# Substitutions in a nanobody against methylated-DNA--[protein]-cysteine S-methyltransferase

The starting design is a nanobody that sits across helices and loops of its target, methylated-DNA--[protein]-cysteine S-methyltransferase. Its framework and first two binding loops, CDR1 and CDR2, mainly meet the helices, while CDR3 also runs along the target's C-terminal tail. All structures, and all verdicts on how a change affects binding, are computed rather than measured.

Target sequence: MKTVLDDDLSYLIYSVVEEIPIGAVATYGQIAKLIGKEKNAKLVARALKLSSLYGNFPCHRVVNHEGRIAPGWSEQINLLKSEGITFKDEFHVDLKKHQWNTL

Starting binder sequence: EVQLVESGGGLVQPGGSLTLSCAASGFTVSSYLMAWYRQAPGKKRELVAAILRNGSTFYMDSVKGRFTISRDNAKNSVYLQMNSLRAEDTAVYYCARFGGSMIEGVSWGQGTLVTVSS

Modelled complex:
Amino acid sequence: MKTVLDDDLSYLIYSVVEEIPIGAVATYGQIAKLIGKEKNAKLVARALKLSSLYGNFPCHRVVNHEGRIAPGWSEQINLLKSEGITFKDEFHVDLKKHQWNTL
Amino acid sequence: EVQLVESGGGLVQPGGSLTLSCAASGFTVSSYLMAWYRQAPGKKRELVAAILRNGSTFYMDSVKGRFTISRDNAKNSVYLQMNSLRAEDTAVYYCARFGGSMIEGVSWGQGTLVTVSS
């Protein structure tokens, strides 16, 4: 059965993203696993791109599996640094230090 | 200390019903995203149902219409009413609280076993 991004699933994704604390980050795959869509991290990425239609959510706290920030989102680096997130290089957060523990 | 204690699991025939309970302590259930997950043998833990802080609910497709998540703020508890149970619903069911800290981002109960078998 094909997964469709609807309003209910979108709000669930944003509600999980809201739970990421200041000073932590989560990966798209981590969010996908928590919402029962483990094989569809791209669905999470699509939902986060549309988040402004639904409200103001801390989407800057979501990065890819390597810790890379979203391409073209220049403000994300400064937002993360202001929350105490450290980077291992110009575009990658230090996931070992900052990844949200959901286990 | 945050604690989640599940109960209500057991052996039930297909088509039967069970009510799972999650008694919470150390926090107020209405202040957090609360959820039920399940894990069948040899499978990964998967989301079953969630209740958001504002009371809105979400269900995985295979349980929609059969399961109902609810909470009782006076008893500080979350429930999962399971109707029309099928063999595929056999799993250990876990109560989960989202949120909080970097160290404990999701709090999990110990689980309660539900077995659906004729």

Numbering is sequential along each chain and follows no antibody scheme. Binder Leu33, Tyr37, Leu47, Phe58 and Phe98 rest on the helices, and binder Lys44 and Arg53 form salt bridges with target Glu38 and Glu19, respectively. The CDR3 backbone hydrogen-bonds to target Asn101. Each candidate is made from and compared with the parent sequence, the best design up to that point.

## Leucine 33 to tryptophan

Leu33, in CDR1, lies against target Ser15 and Val16. With tryptophan here, predicted affinity is far lower. No reliable pose emerges, possibly because the bulky indole cannot fit against the helix.

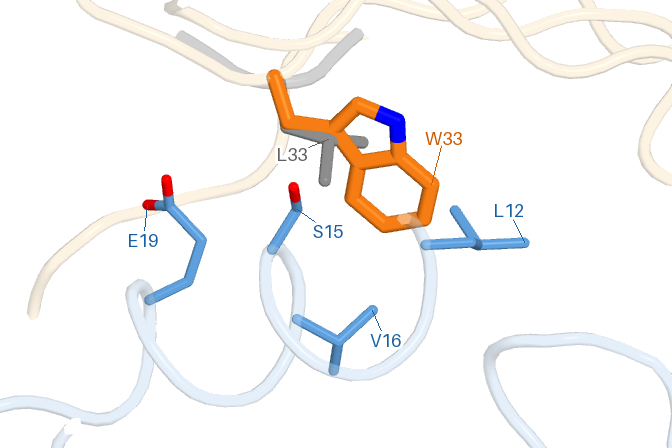
Leucine 33 to tryptophan, with the old side chain in gray, the new one in orange, and target Leu12, Ser15, Val16 and Glu19 in blue. Throughout, dashed lines are the polar contacts of just the one model drawn; the discussion ignores those that don't recur across predictions.

## Leucine 33 to serine

The same leucine, which covers target Ser15 and Val16, becomes a small, polar serine. Predicted affinity falls sharply, and the binder cannot be placed with confidence. Taken with the tryptophan result, this suggests that the site suits a medium-sized nonpolar side chain.

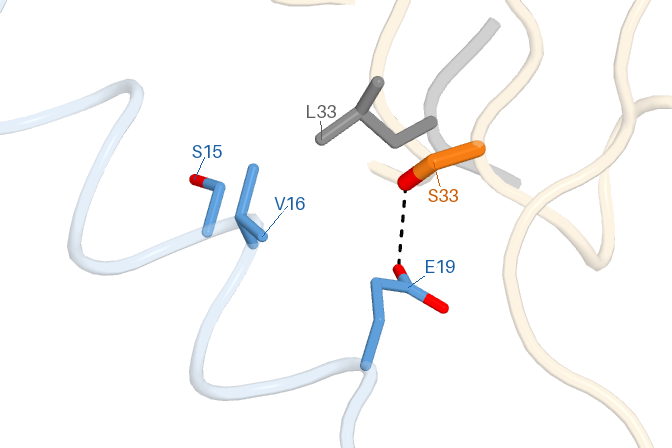
Leucine 33 to serine, beside target Ser15, Val16 and Glu19.

## Alanine 50 to tyrosine and isoleucine 103 to leucine

Ala50 in CDR2 grazes target Leu12, and Ile103 in CDR3 makes a backbone hydrogen bond to target Asn101. Substituting tyrosine and leucine, respectively, gives a large predicted loss. The pose is uncertain, and this candidate cannot separate the two effects.

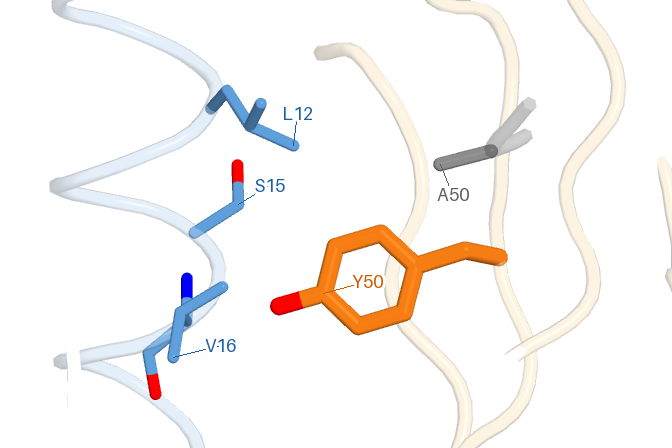
Alanine 50 to tyrosine, with target Leu12, Ser15 and Val16.

## Serine 56 to arginine

Ser56, a CDR2 residue with no consistent target contact, becomes arginine. Predicted affinity is far higher, and this candidate becomes the parent sequence. Arg56 forms a salt bridge with target Asp8 and lies against Tyr11. Its long, positively charged side chain probably reaches an acidic and aromatic patch that serine cannot.

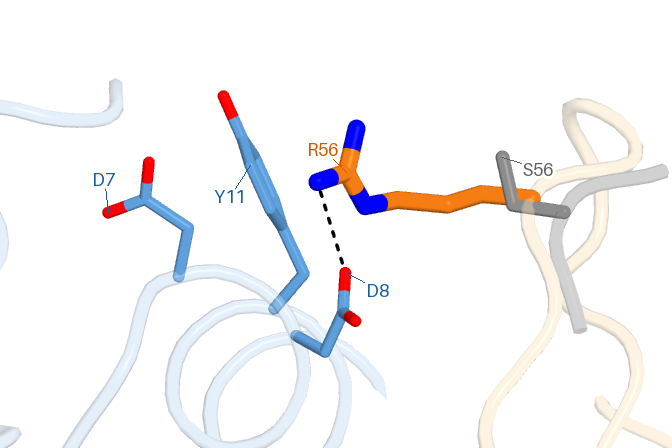
Serine 56 to arginine, near target Asp7, Asp8 and Tyr11.

## Glycine 105 to proline

Gly105 in CDR3 hydrogen-bonds to target Asn101, backbone to backbone. Proline here is predicted to weaken binding greatly, and no dependable pose results. Proline lacks an amide hydrogen and restricts the backbone, either of which could disrupt pairing with the tail.

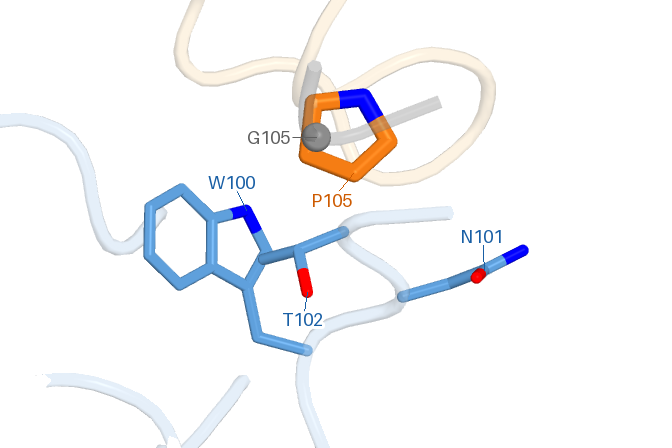
Glycine 105 to proline, alongside target Trp100, Asn101 and Thr102.

## Glycine 99 to arginine

Arginine replaces Gly99, a CDR3 residue in marginal contact with target Glu19 and Trp100. The predicted effect is negative. Arg99 only brushes the same residues and forms no salt bridge with the glutamate, so the contacts do not explain the loss.

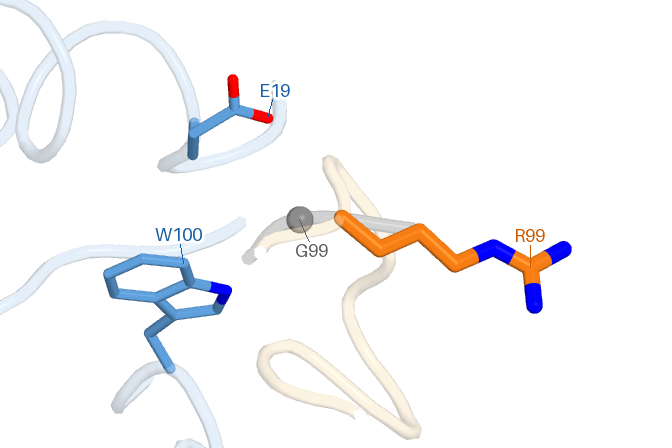
Glycine 99 to arginine, with target Glu19 and Trp100.

## Phenylalanine 58 to lysine

The ring of Phe58, in CDR2, rests on target Asp8, Leu9 and Leu12. With lysine in its place, predicted affinity falls steeply. The binder's placement is uncertain, but a flexible, charged side chain is plausibly a poor cover for the leucines.

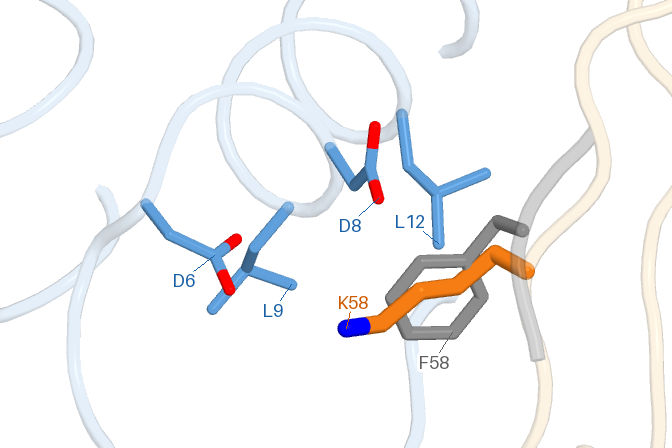
Phenylalanine 58 to lysine, near target Asp6, Asp8, Leu9 and Leu12.

## Alanine 50 to tyrosine

Binder Ala50, which just reaches target Leu12, becomes tyrosine, this time with Ile103 unchanged. The predicted loss is large. Tyr50 only skims target Asp8, Tyr11 and Leu12, and the pose shifts: binder Leu33 leaves target Ser15, binder Leu52 leaves target Tyr11, and the Arg56 salt bridge breaks. The ring appears too large for the space and may push the binder out of position.

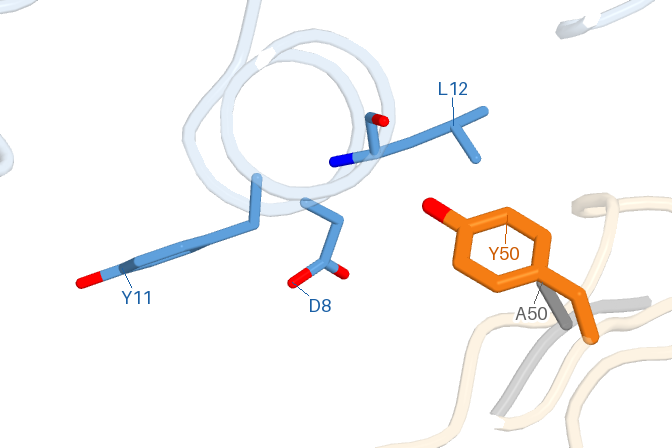
Alanine 50 to tyrosine, with target Asp8, Tyr11 and Leu12.

## Valine 106 to alanine

Val106 in CDR3 sits against target Thr102. When it is trimmed to alanine, predicted affinity is much lower. Ala106 makes no lasting contact, and binder Ile103 and Gly105 lose their hydrogen bonds to target Asn101, although binder Trp108 now meets target Leu103. Valine probably helps hold the loop in register with the tail.

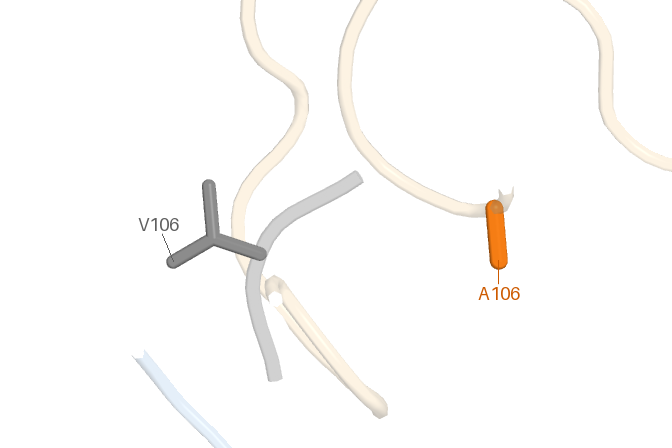
Valine 106 to alanine, with the old binder laid onto the new pose and no target residue near enough to draw.

## Leucine 52 to alanine

Leu52 in CDR2, which contacts target Tyr11 and Ser15, is shortened to alanine. Predicted affinity rises, and the substitution joins Arg56 in the parent sequence. Ala52 scarcely reaches Ser15, but binder Leu33 gains a backbone hydrogen bond to target Glu19. Removing bulk may let the neighbouring CDR1 settle closer to the helix.

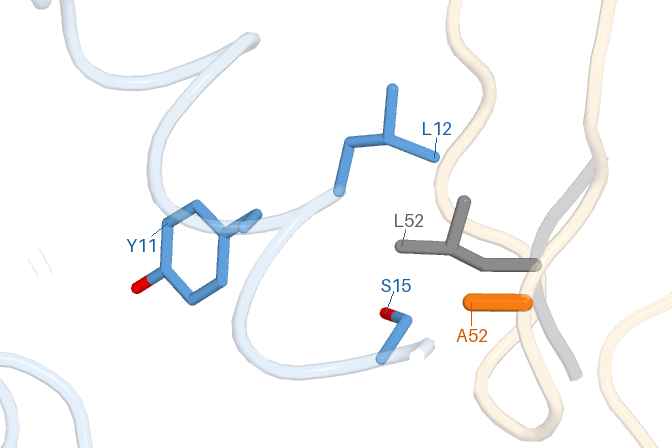
Leucine 52 to alanine, beside target Tyr11, Leu12 and Ser15.

## Phenylalanine 58 to valine and glycine 105 to threonine

Valine replaces binder Phe58, which covers target Asp8, Leu9 and Leu12, and threonine replaces binder Gly105, which pairs with the backbone of target Asn101. Together they are predicted to weaken binding.

Val58 keeps target Asp8 and Leu12 but loses Leu9, while Thr105 contacts target Leu34 and Trp100 and hydrogen-bonds to Asn101. Binder Met102 trades target His98 for Pro21 and Gly23, and binder Ile103 and Val106 lose their hold on the tail. Either reduced helix coverage or the rearranged CDR3 could be responsible.

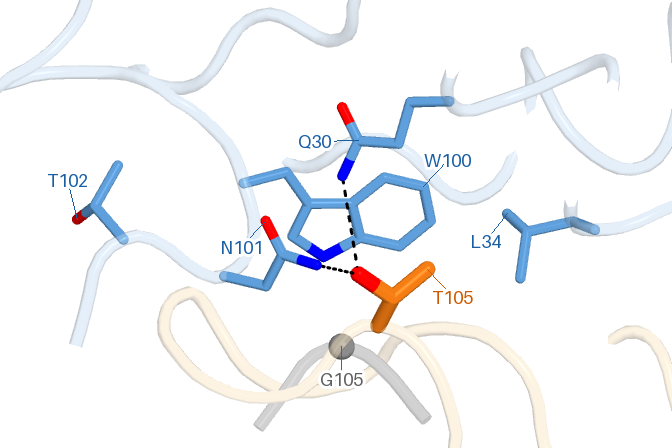
Glycine 105 to threonine, among target Gln30, Leu34, Trp100, Asn101 and Thr102.

## Alanine 50 to methionine

Binder Ala50, in light contact with target Leu12, becomes a flexible methionine. Predicted affinity is lower, even though Met50 packs against target Leu12 and Val16. As with tyrosine, the likely cause is limited room, with crowding costing more than the added contact returns.

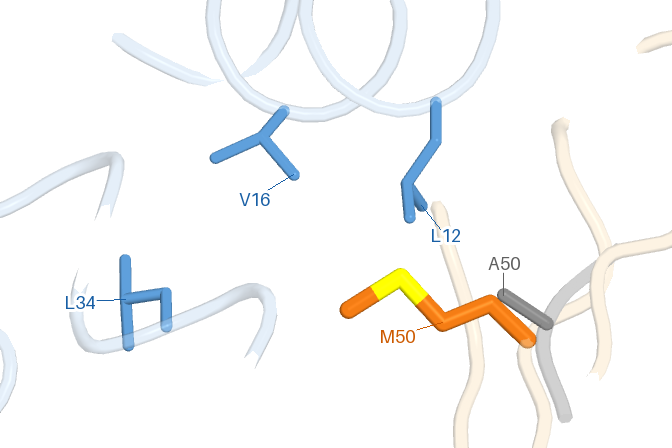
Alanine 50 to methionine, with target Leu12, Val16 and Leu34.

## Arginine 56 to glycine and phenylalanine 58 to lysine

Binder Arg56 pairs with target Asp8 and leans on Tyr11, while binder Phe58 spans target Asp8, Leu9 and Leu12. Changing them to glycine and lysine has a strongly negative predicted effect. Gly56 has no stable contact, and Lys58 touches only Asp8. Lost packing and the missing salt bridge may both contribute, in proportions this candidate cannot resolve.

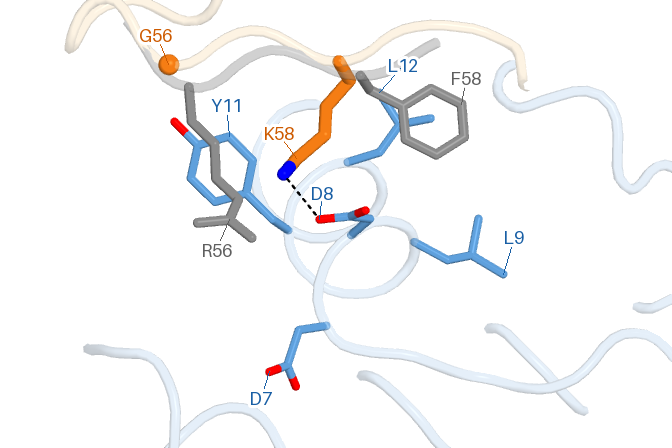
Arginine 56 to glycine and phenylalanine 58 to lysine, with target Asp7, Asp8, Leu9, Tyr11 and Leu12.

## Glycine 100 to asparagine

Gly100 in CDR3 has no regular partner on the target. With asparagine here, predicted affinity is far lower. Asn100 adds a contact with target Pro21, which does not account for the result. The loop may need a backbone conformation that glycine adopts more easily.

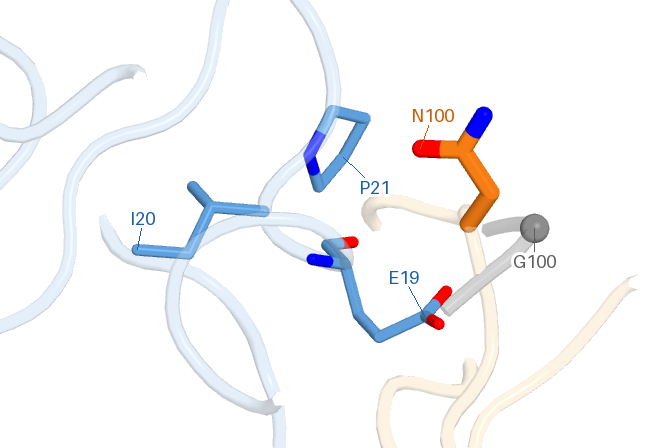
Glycine 100 to asparagine, near target Glu19, Ile20 and Pro21.

## Phenylalanine 58 to histidine and phenylalanine 98 to isoleucine

Binder Phe58, over target Asp8, Leu9 and Leu12, becomes histidine, and Phe98 in CDR3, against target Glu19 and Leu34, becomes isoleucine. The pair is predicted to strengthen binding, and both substitutions enter the parent sequence.

His58 hydrogen-bonds to target Asp8 and still covers Leu12, while Ile98 contacts target Glu19 and Trp100. Binder Arg56 loses its salt bridge with Asp8. Histidine may suit this mixed surface by combining a flat ring with a polar group, and isoleucine may fit better beside the tryptophan, but neither can be credited alone.

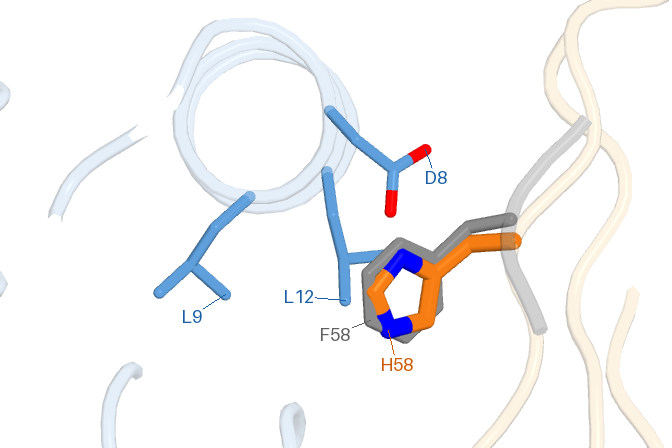
Phenylalanine 58 to histidine, beside target Asp8, Leu9 and Leu12.

## Methionine 102 to leucine

Met102 in CDR3 contacts target Ala24 and His98 and pairs with the backbone of Asn101. Leucine leaves predicted affinity essentially unchanged, so the parent sequence keeps methionine. Leu102 preserves these interactions and adds target Gln99, suggesting that either nonpolar side chain can serve.

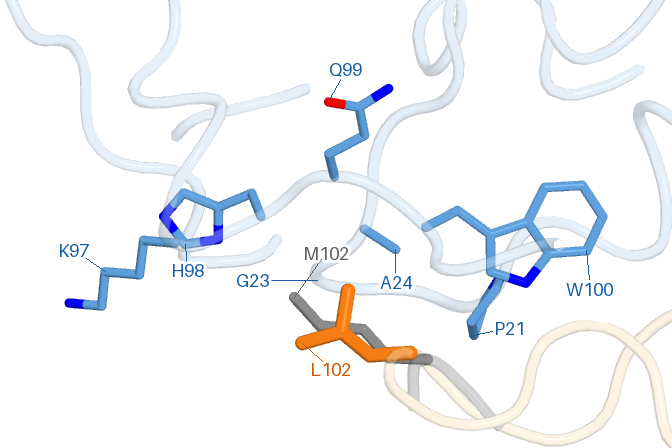
Methionine 102 to leucine, with nearby target residues including Ala24, His98 and Gln99.

## The resulting design

The best design overall carries serine 56 to arginine, leucine 52 to alanine, phenylalanine 58 to histidine and phenylalanine 98 to isoleucine. Its predicted affinity is far higher than that of the starting design, and its interface is modelled with confidence.

Final binder sequence: EVQLVESGGGLVQPGGSLTLSCAASGFTVSSYLMAWYRQAPGKKRELVAAIARNGRTHYMDSVKGRFTISRDNAKNSVYLQMNSLRAEDTAVYYCARIGGSMIEGVSWGQGTLVTVSS

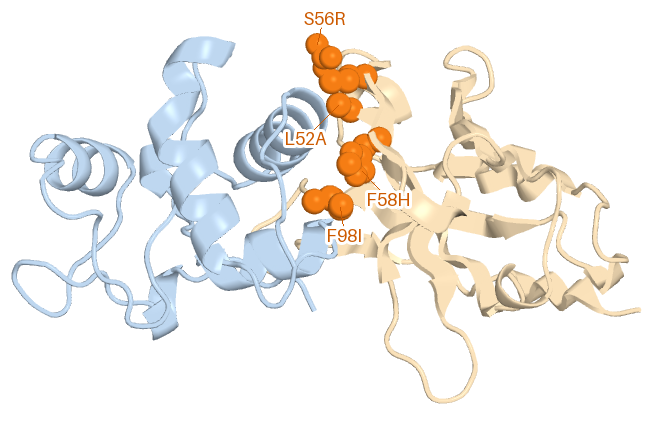
The whole final complex, with the target in pale blue, the binder in pale orange and the side chains that differ from the start as orange spheres.

## What the predictions favor

Against the target helix running from Asp8 to Glu19, the predictions favor a medium-sized nonpolar leucine at binder position 33, small residues at 50 and 52, and a long arginine at 56 that reaches target Tyr11. A flat ring appears to suit position 58, with histidine favored in combination with isoleucine at 98. Binder Arg53 and the framework residues Tyr37, Lys44 and Leu47 supply further salt bridges, hydrogen bonding and packing, though no candidate tests them.

Along the target's tail, the predictions favor a CDR3 whose backbone bonds to target Asn101 through positions 102, 103 and 105. That loop does best with glycines at 99, 100 and 105, methionine or leucine at 102, and valine at 106.

The changes to avoid are a much larger or a small polar residue at 33, bulk at 50, lysine at 58, arginine at 99, asparagine at 100, proline at 105 and a shortened side chain at 106. Extra contact is no guarantee of a predicted gain: a side chain seems to help only when it leaves the surrounding interface well seated.